The target is a bacterial endonuclease.

Target sequence: MNTFEKLYKELKRKYGPPKGQWSLWCKRPKTNKERGKVIIGAILTQRTNWRNVELAIKNLNQAKINSLQDIFRRGPKKIENLIKPSGFYKAKAQYLFNLAKFIIKNYGSLEKMKKEKTEKLKEELLQLKGIGPETADSILLYALDKPIFVIDEYTRRLVKKRKLAKNLSYNFLQKLFEKNLRKDFKLYQDFHALIVIDGKARFG

Starting binder sequence: MRKTLTPDEQELLEHALEQIRHERAAAGLPALDEEDSEFYRRALRRFFLAGGKRRDPFSFDLFVERARRLFREYKQ

The predicted pose of the binder on its target:
């Protein structure tokens, strides 16, 4: 068992079943509605914390905006005030609308989108304003069950602390994790979630 | 070294300062006075301008917590 597999088992034993954000994001299987909710959360969580995202989602739910189809139908202006708790709300409302429009117009449904190759989906997602590599890969992994590992600051801090690599660039670390783990989206979802959970528990 | 923040960096700084104020109120701590608010603004700006930090914060909570750590050290 290599160092990465040992680390996964260590974190899984320590933190147990997923809570909060991760109870949905690591849920398997997901309904189409749940996949859409993950996508909305992936945009809203940019440059903020999950508690603020929960407030924004609560406001959306109270206004009967529960899906990407609802976002596309209502337009970005209707959403802005509802997502204020997440910060950057004018930009995020536009990002959500553009993403919803892209999915509906180009694929029709998340089920059809899920059948497309990971590389093509990543290229298409990265063309959308406001969607960078971390957000694109989060959507691919958590909403579309693609076996692509997500790298964030908690990943970089863990790699540095445990001396797993000196190169901390996004692409290098993504390839490092993927090379040392079986190609399994379930493992990737759980492991990335545990890394974030552990990082938040340890601050420092 | 840059002398000013971009508009997005300034918005992130203000969002972080709002988060600090909310968490202090929730913990029953006194509101920040002007001197302490200015310390936090300088600490948060430092992560963008000093060149040792990424300008695109990858974790909001870590961004806020680094400023809190500096503030605690300052108040010692």

All structures and binding outcomes described here are a model's predictions, not measurements.

## Mutant 1: Phe60Arg

The starting binder is the first template, meaning the best design so far. Its Phe60, in helix 3, rests against target Arg47 and Thr48. What does Phe60Arg do?

Predicted binding is far weaker, and the binder cannot be placed with confidence. The swap probably sacrifices aromatic packing while bringing a positive charge close to target Arg47.

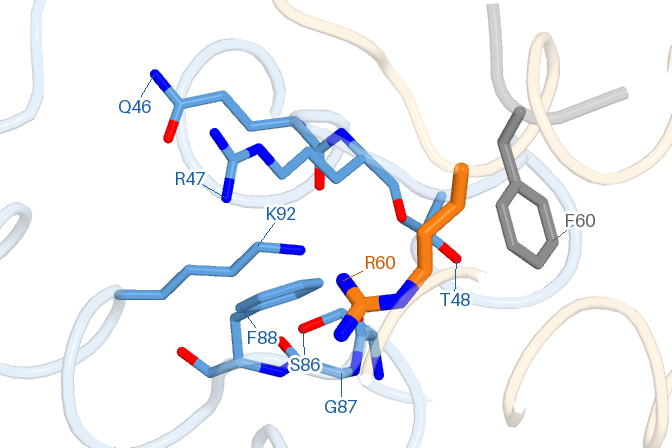
Phe60Arg overlaid on the template's pose, with the old side chain gray, the new one orange and target residues, including Arg47 and Thr48, blue. In every panel, a dashed line is a polar contact in that particular model; the discussion ignores those that don't recur across predictions.

## Mutant 2: Glu11Asp

Binder Glu11, in helix 1, touches target Phe88 and hydrogen-bonds to its backbone. How does Glu11Asp fare?

Computed binding goes down sharply, leaving no reliable pose. Aspartate keeps the charge but is one carbon shorter, so it may fail to reach that backbone.

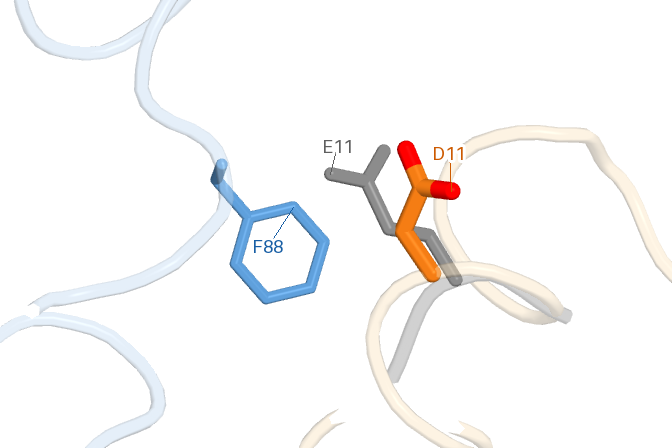
Glu11Asp beside target Phe88.

## Mutant 3: Glu11Phe

What if Glu11Phe puts a ring in place of the same glutamate, next to target Phe88?

Again predicted binding is much weaker, and the binder's placement is uncertain. Two rings could in principle stack, but a phenylalanine side chain cannot replace the hydrogen bond. Together, the two swaps suggest that this position needs both reach and polarity.

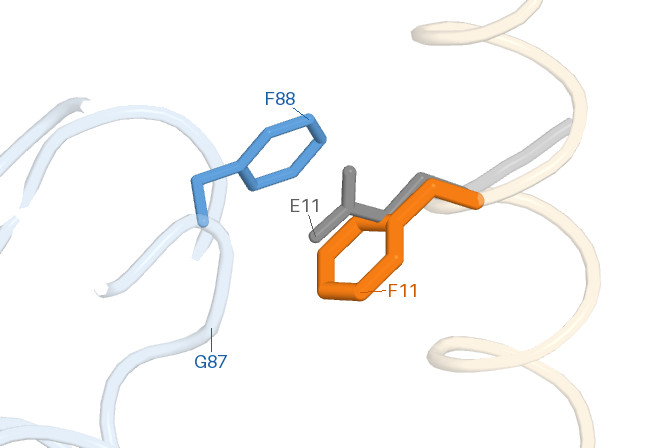
Glu11Phe overlaid on the template's pose, near target Gly87 and Phe88.

## Mutant 4: Phe60Asn

Phe60Asn trades the ring lying against target Arg47 and Thr48 for a small, neutral amide. What follows?

Computed binding goes down a long way, with no dependable pose to inspect. Since asparagine adds no charge, losing the ring's broad nonpolar surface seems costly in itself.

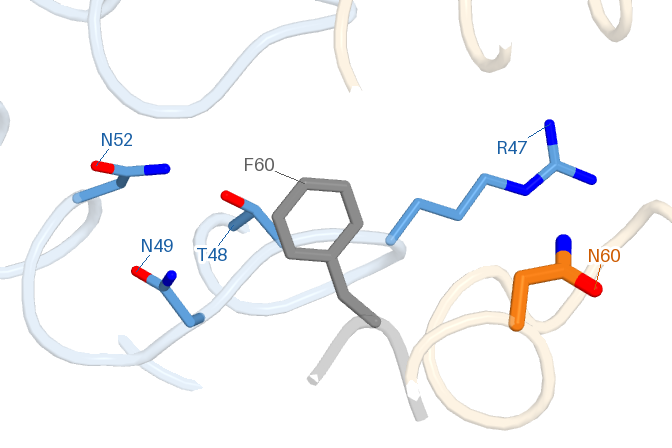
Phe60Asn overlaid on the template's pose, with target Arg47, Thr48, Asn49 and Asn52.

## Mutant 5: Phe60Tyr

Phe60Tyr adds a hydroxyl to that ring beside target Arg47 and Thr48. How does it compare with the template?

Predicted binding is weaker, though the loss is smaller than with arginine or asparagine. The pose is again uncertain. Keeping the ring probably preserves some packing, while the hydroxyl may be hard to accommodate.

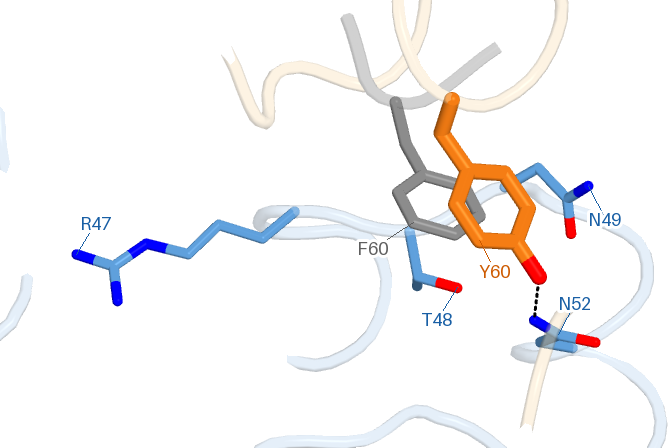
Phe60Tyr near target Arg47, Thr48, Asn49 and Asn52.

## Mutant 6: Arg54Trp

Binder Arg54 lies in the loop before helix 3 and has no consistent contact with the target. What is the effect of Arg54Trp?

Computed binding is about the same, so the template stays. The tryptophan only grazes target Glu153. The pose shifts: binder His22 touches and hydrogen-bonds to target Arg51, while binder Gln19 gains contact with target Asn49 but loses its hydrogen bond to target Asn52. These changes may roughly cancel.

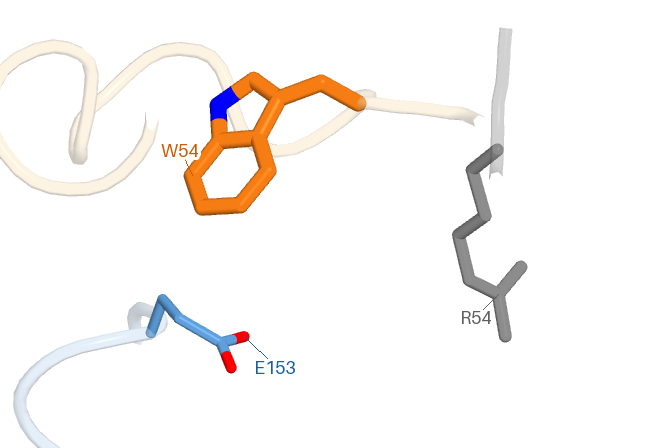
Arg54Trp near target Glu153, with the template overlaid on the mutant's pose.

## Mutant 7: Asp56Ser

In the same binder loop, Asp56 just brushes target Arg47. What happens with Asp56Ser?

Predicted binding is far stronger, and this mutant becomes the template. The serine itself makes no lasting target contact, but the binder shifts. Its His15 now meets target Ser86, and its Phe58 meets target Tyr154 and Arg157. Meanwhile binder Phe60 loses contact with target Arg47, and binder Leu62 with target Glu153 and Arg157.

These exchanges do not clearly explain so large a gain. A small, neutral residue may let the loop settle more favorably.

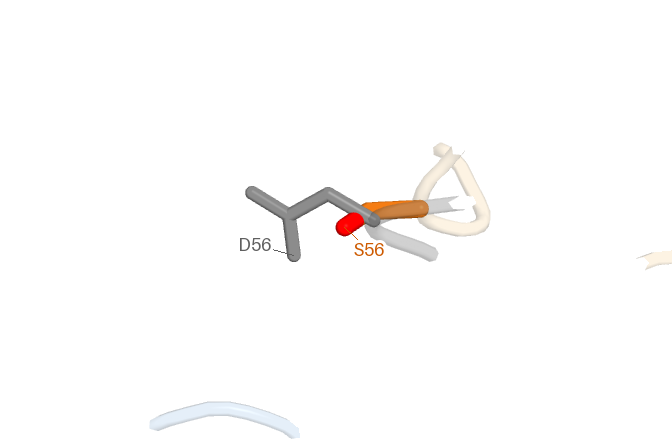
Asp56Ser, with the earlier binder overlaid on the mutant's pose and no target residue close enough to draw.

## Mutant 8: Pro57Glu

The next residue in the binder loop, Pro57, has no regular partner on the target. How does Pro57Glu fare in the template carrying Ser56?

Computed binding goes down steeply, and no trustworthy pose emerges. The proline has no steady contact to lose, so the cause is unclear. Its restricted backbone may help hold the loop in shape in this particular template.

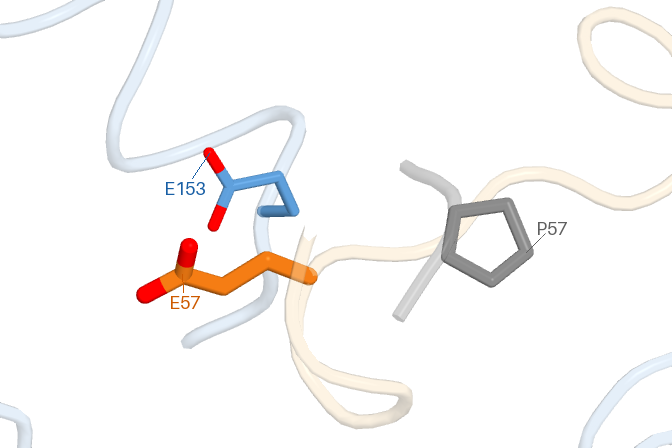
Pro57Glu overlaid on the template's pose, near target Glu153.

## Mutant 9: His15Gln

Binder His15, in helix 1, hydrogen-bonds to target Thr48 and lies against target Ser86 and Gly87. What does His15Gln do?

It makes predicted binding much weaker, and the binder's position becomes uncertain. Glutamine can also form hydrogen bonds, so histidine's flat, rigid ring probably matters for fitting against these small target residues.

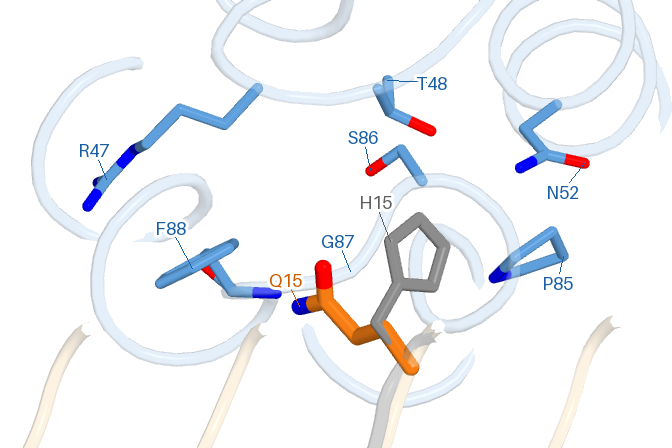
His15Gln overlaid on the template's pose, among target residues including Thr48, Ser86 and Gly87.

## Mutant 10: His15Gly

His15Gly removes the side chain that meets target Thr48, Ser86 and Gly87. What is the result?

Here too computed binding goes far down, without a reliable pose. Glycine can supply neither the ring's packing nor its hydrogen bond, and it may also loosen the binder's first helix.

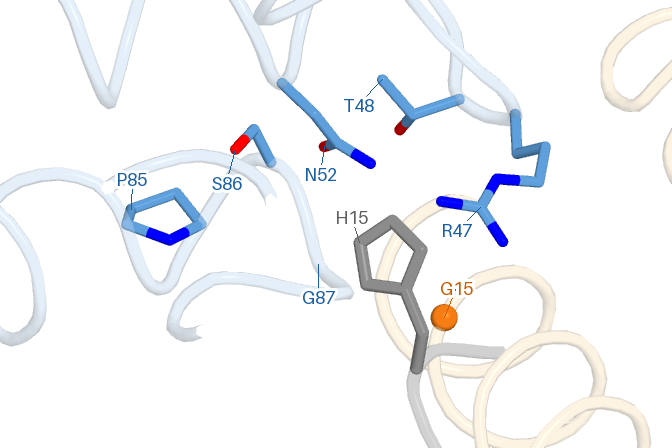
His15Gly with nearby target residues, including Thr48, Ser86 and Gly87.

## Mutant 11: Glu23Arg

Farther along helix 1, binder Glu23 forms a salt bridge with target Arg51. How does Glu23Arg compare?

Predicted binding is far weaker, and the arrangement of the complex is uncertain. Reversing the charge probably turns attraction to target Arg51 into repulsion.

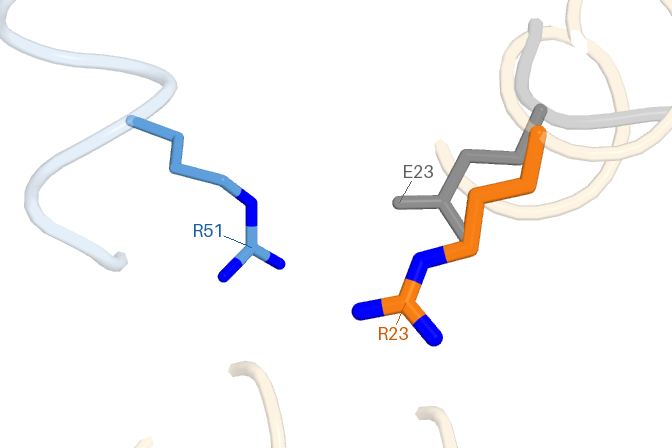
Glu23Arg overlaid on the template's pose, beside target Arg51.

## Mutant 12: Glu23Leu

What if Glu23Leu replaces the same partner of target Arg51 with a nonpolar side chain?

Computed binding again goes down sharply, with no convincing placement. Leucine suits helices and carries no charge, so the missing salt bridge is the likeliest cause shared by both swaps.

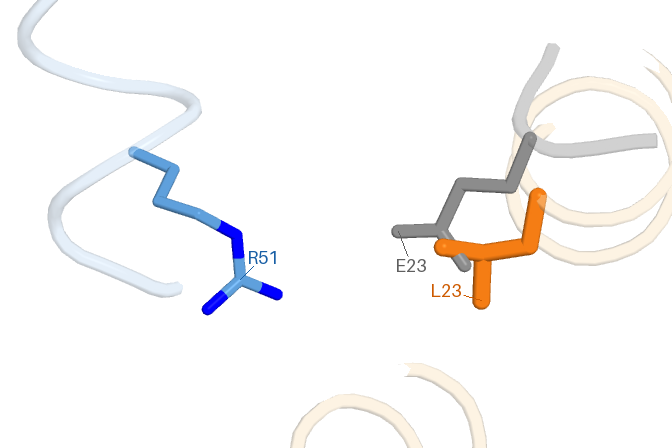
Glu23Leu overlaid on the template's pose, beside target Arg51.

## Mutant 13: Gln19Thr

In the current template, Gln19 on helix 1 hydrogen-bonds to target Asn49 and Asn52. What comes of Gln19Thr?

Computed binding goes up, and Thr19 joins Ser56 in the template. Threonine keeps only the bond to target Asn52, while binder Glu23 takes over the one to target Asn49. Binder His15 gains a hydrogen bond to the backbone of target Ser86, and binder Ser59 touches target Glu153. Binder Phe58 leaves target Tyr154, Arg157 and Phe203.

The shorter polar side chain may give its neighbors on the helix better access to the target.

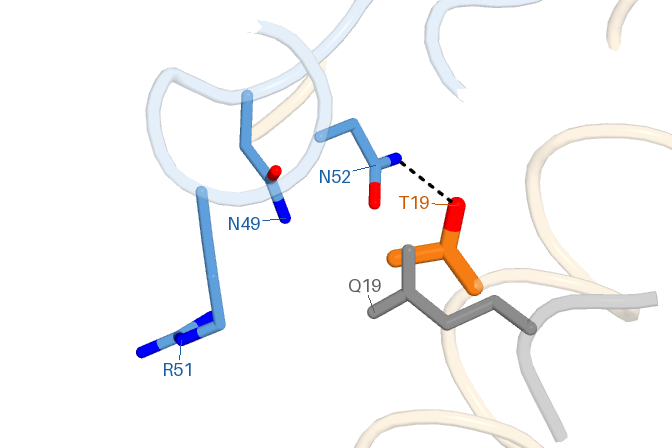
Gln19Thr with target Asn49, Arg51 and Asn52.

## Mutant 14: Pro57Glu

Binder Pro57 still has no consistent target contact. What does Pro57Glu do now that the template carries Thr19?

Predicted binding is essentially unchanged, and the swap is not kept. The glutamate rests against target Arg156, while binder Leu62 loses touch with target Glu153.

This swap was very costly in a template differing only at position 19. Proline is therefore not always required, perhaps because a better-seated helix 1 makes the binder more tolerant of loop changes.

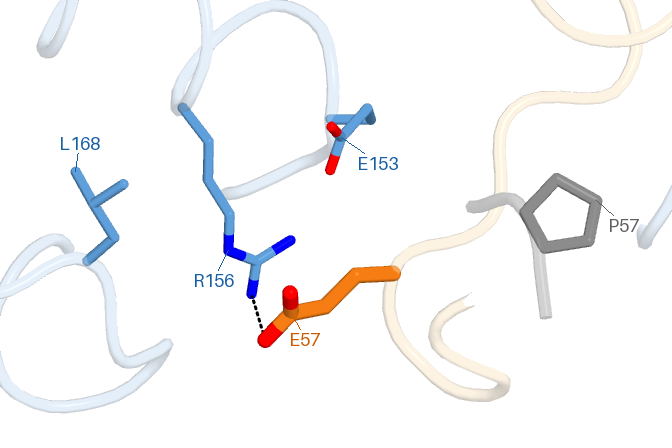
Pro57Glu near target Glu153, Arg156 and Leu168, with the template overlaid on the mutant's pose.

## Mutant 15: Asp8Tyr

Near the start of helix 1, binder Asp8 makes a salt bridge with target Arg47. How does Asp8Tyr fare?

Computed binding holds about level, so the template keeps Asp8. Tyrosine hydrogen-bonds to target Arg47 and lies against both it and target Phe88, while binder Leu62 loses contact with target Glu153. The new interactions plausibly make up for the salt bridge.

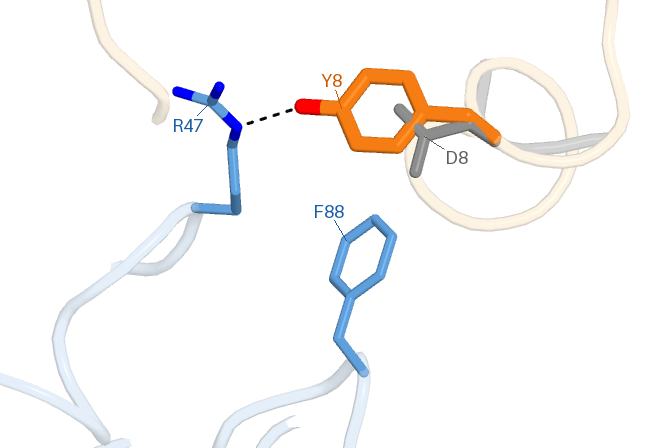
Asp8Tyr beside target Arg47 and Phe88.

## Mutant 16: Phe58Lys

In this template, the binder's loop residue Phe58 no longer keeps steady contact with the target. What is the effect of Phe58Lys?

Predicted binding is stronger, and the swap is kept. Lysine settles against target Glu153, which binder Leu62 ceases to touch. A positive side chain probably suits this acidic neighbor better than an unengaged nonpolar ring does, although no salt bridge is seen.

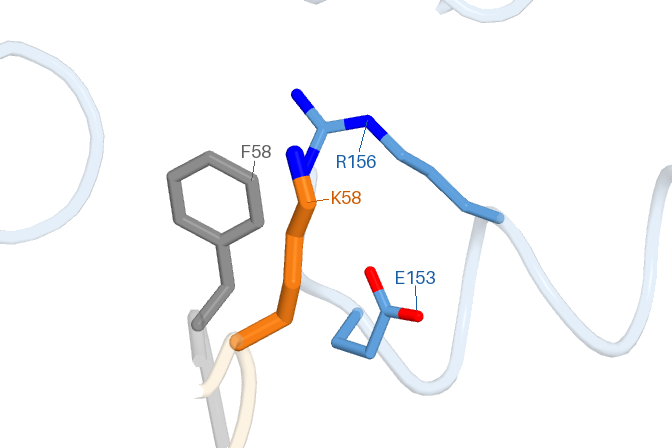
Phe58Lys near target Glu153 and Arg156.

## What the target wants

The best design overall combines Gln19Thr, Asp56Ser and Phe58Lys. Its predicted binding is far stronger than the starting binder's, and its interface is modelled with confidence.

Final binder sequence: MRKTLTPDEQELLEHALETIRHERAAAGLPALDEEDSEFYRRALRRFFLAGGKRRSPKSFDLFVERARRLFREYKQ

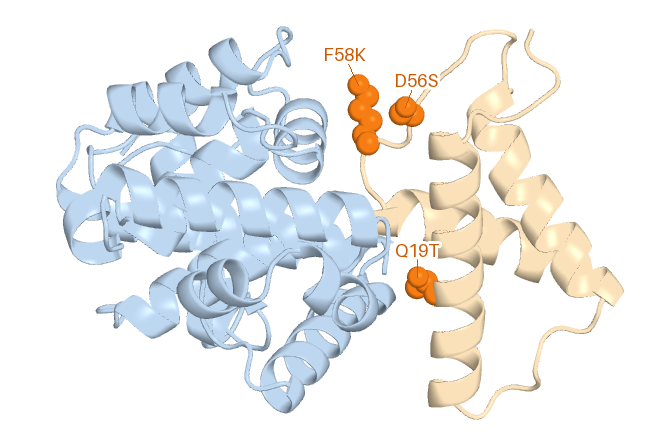
The whole final complex, with the target pale blue, the binder pale orange and the side chains of binder Thr19, Ser56 and Lys58 as orange spheres.

Along binder helix 1, the predictions favor polar side chains of specific length and shape. Glu11 reaches target Phe88, the His15 ring fits against target Thr48, Ser86 and Gly87, the short Thr19 hydrogen-bonds to target Asn52, and the acidic Glu23 pairs with target Arg51. Binder position 8 accepts either aspartate or tyrosine beside target Arg47.

In helix 3, they favor the unsubstituted ring of binder Phe60 against target Arg47, Thr48 and Asn49. Binder Asp61 also meets target Tyr154 and Lys200, and binder Leu62 meets target Arg157 and Phe203, though neither is varied here. In the binder loop, the predictions prefer a small, neutral serine at 56 and a lysine at 58 beside target Glu153.

The swaps to avoid, on these predictions, are those that shorten binder Glu11 or make it nonpolar, remove the His15 ring, take away the negative charge of Glu23, or replace Phe60. Proline remains the safer choice at binder position 57, where tolerance of glutamate depends on the rest of the design.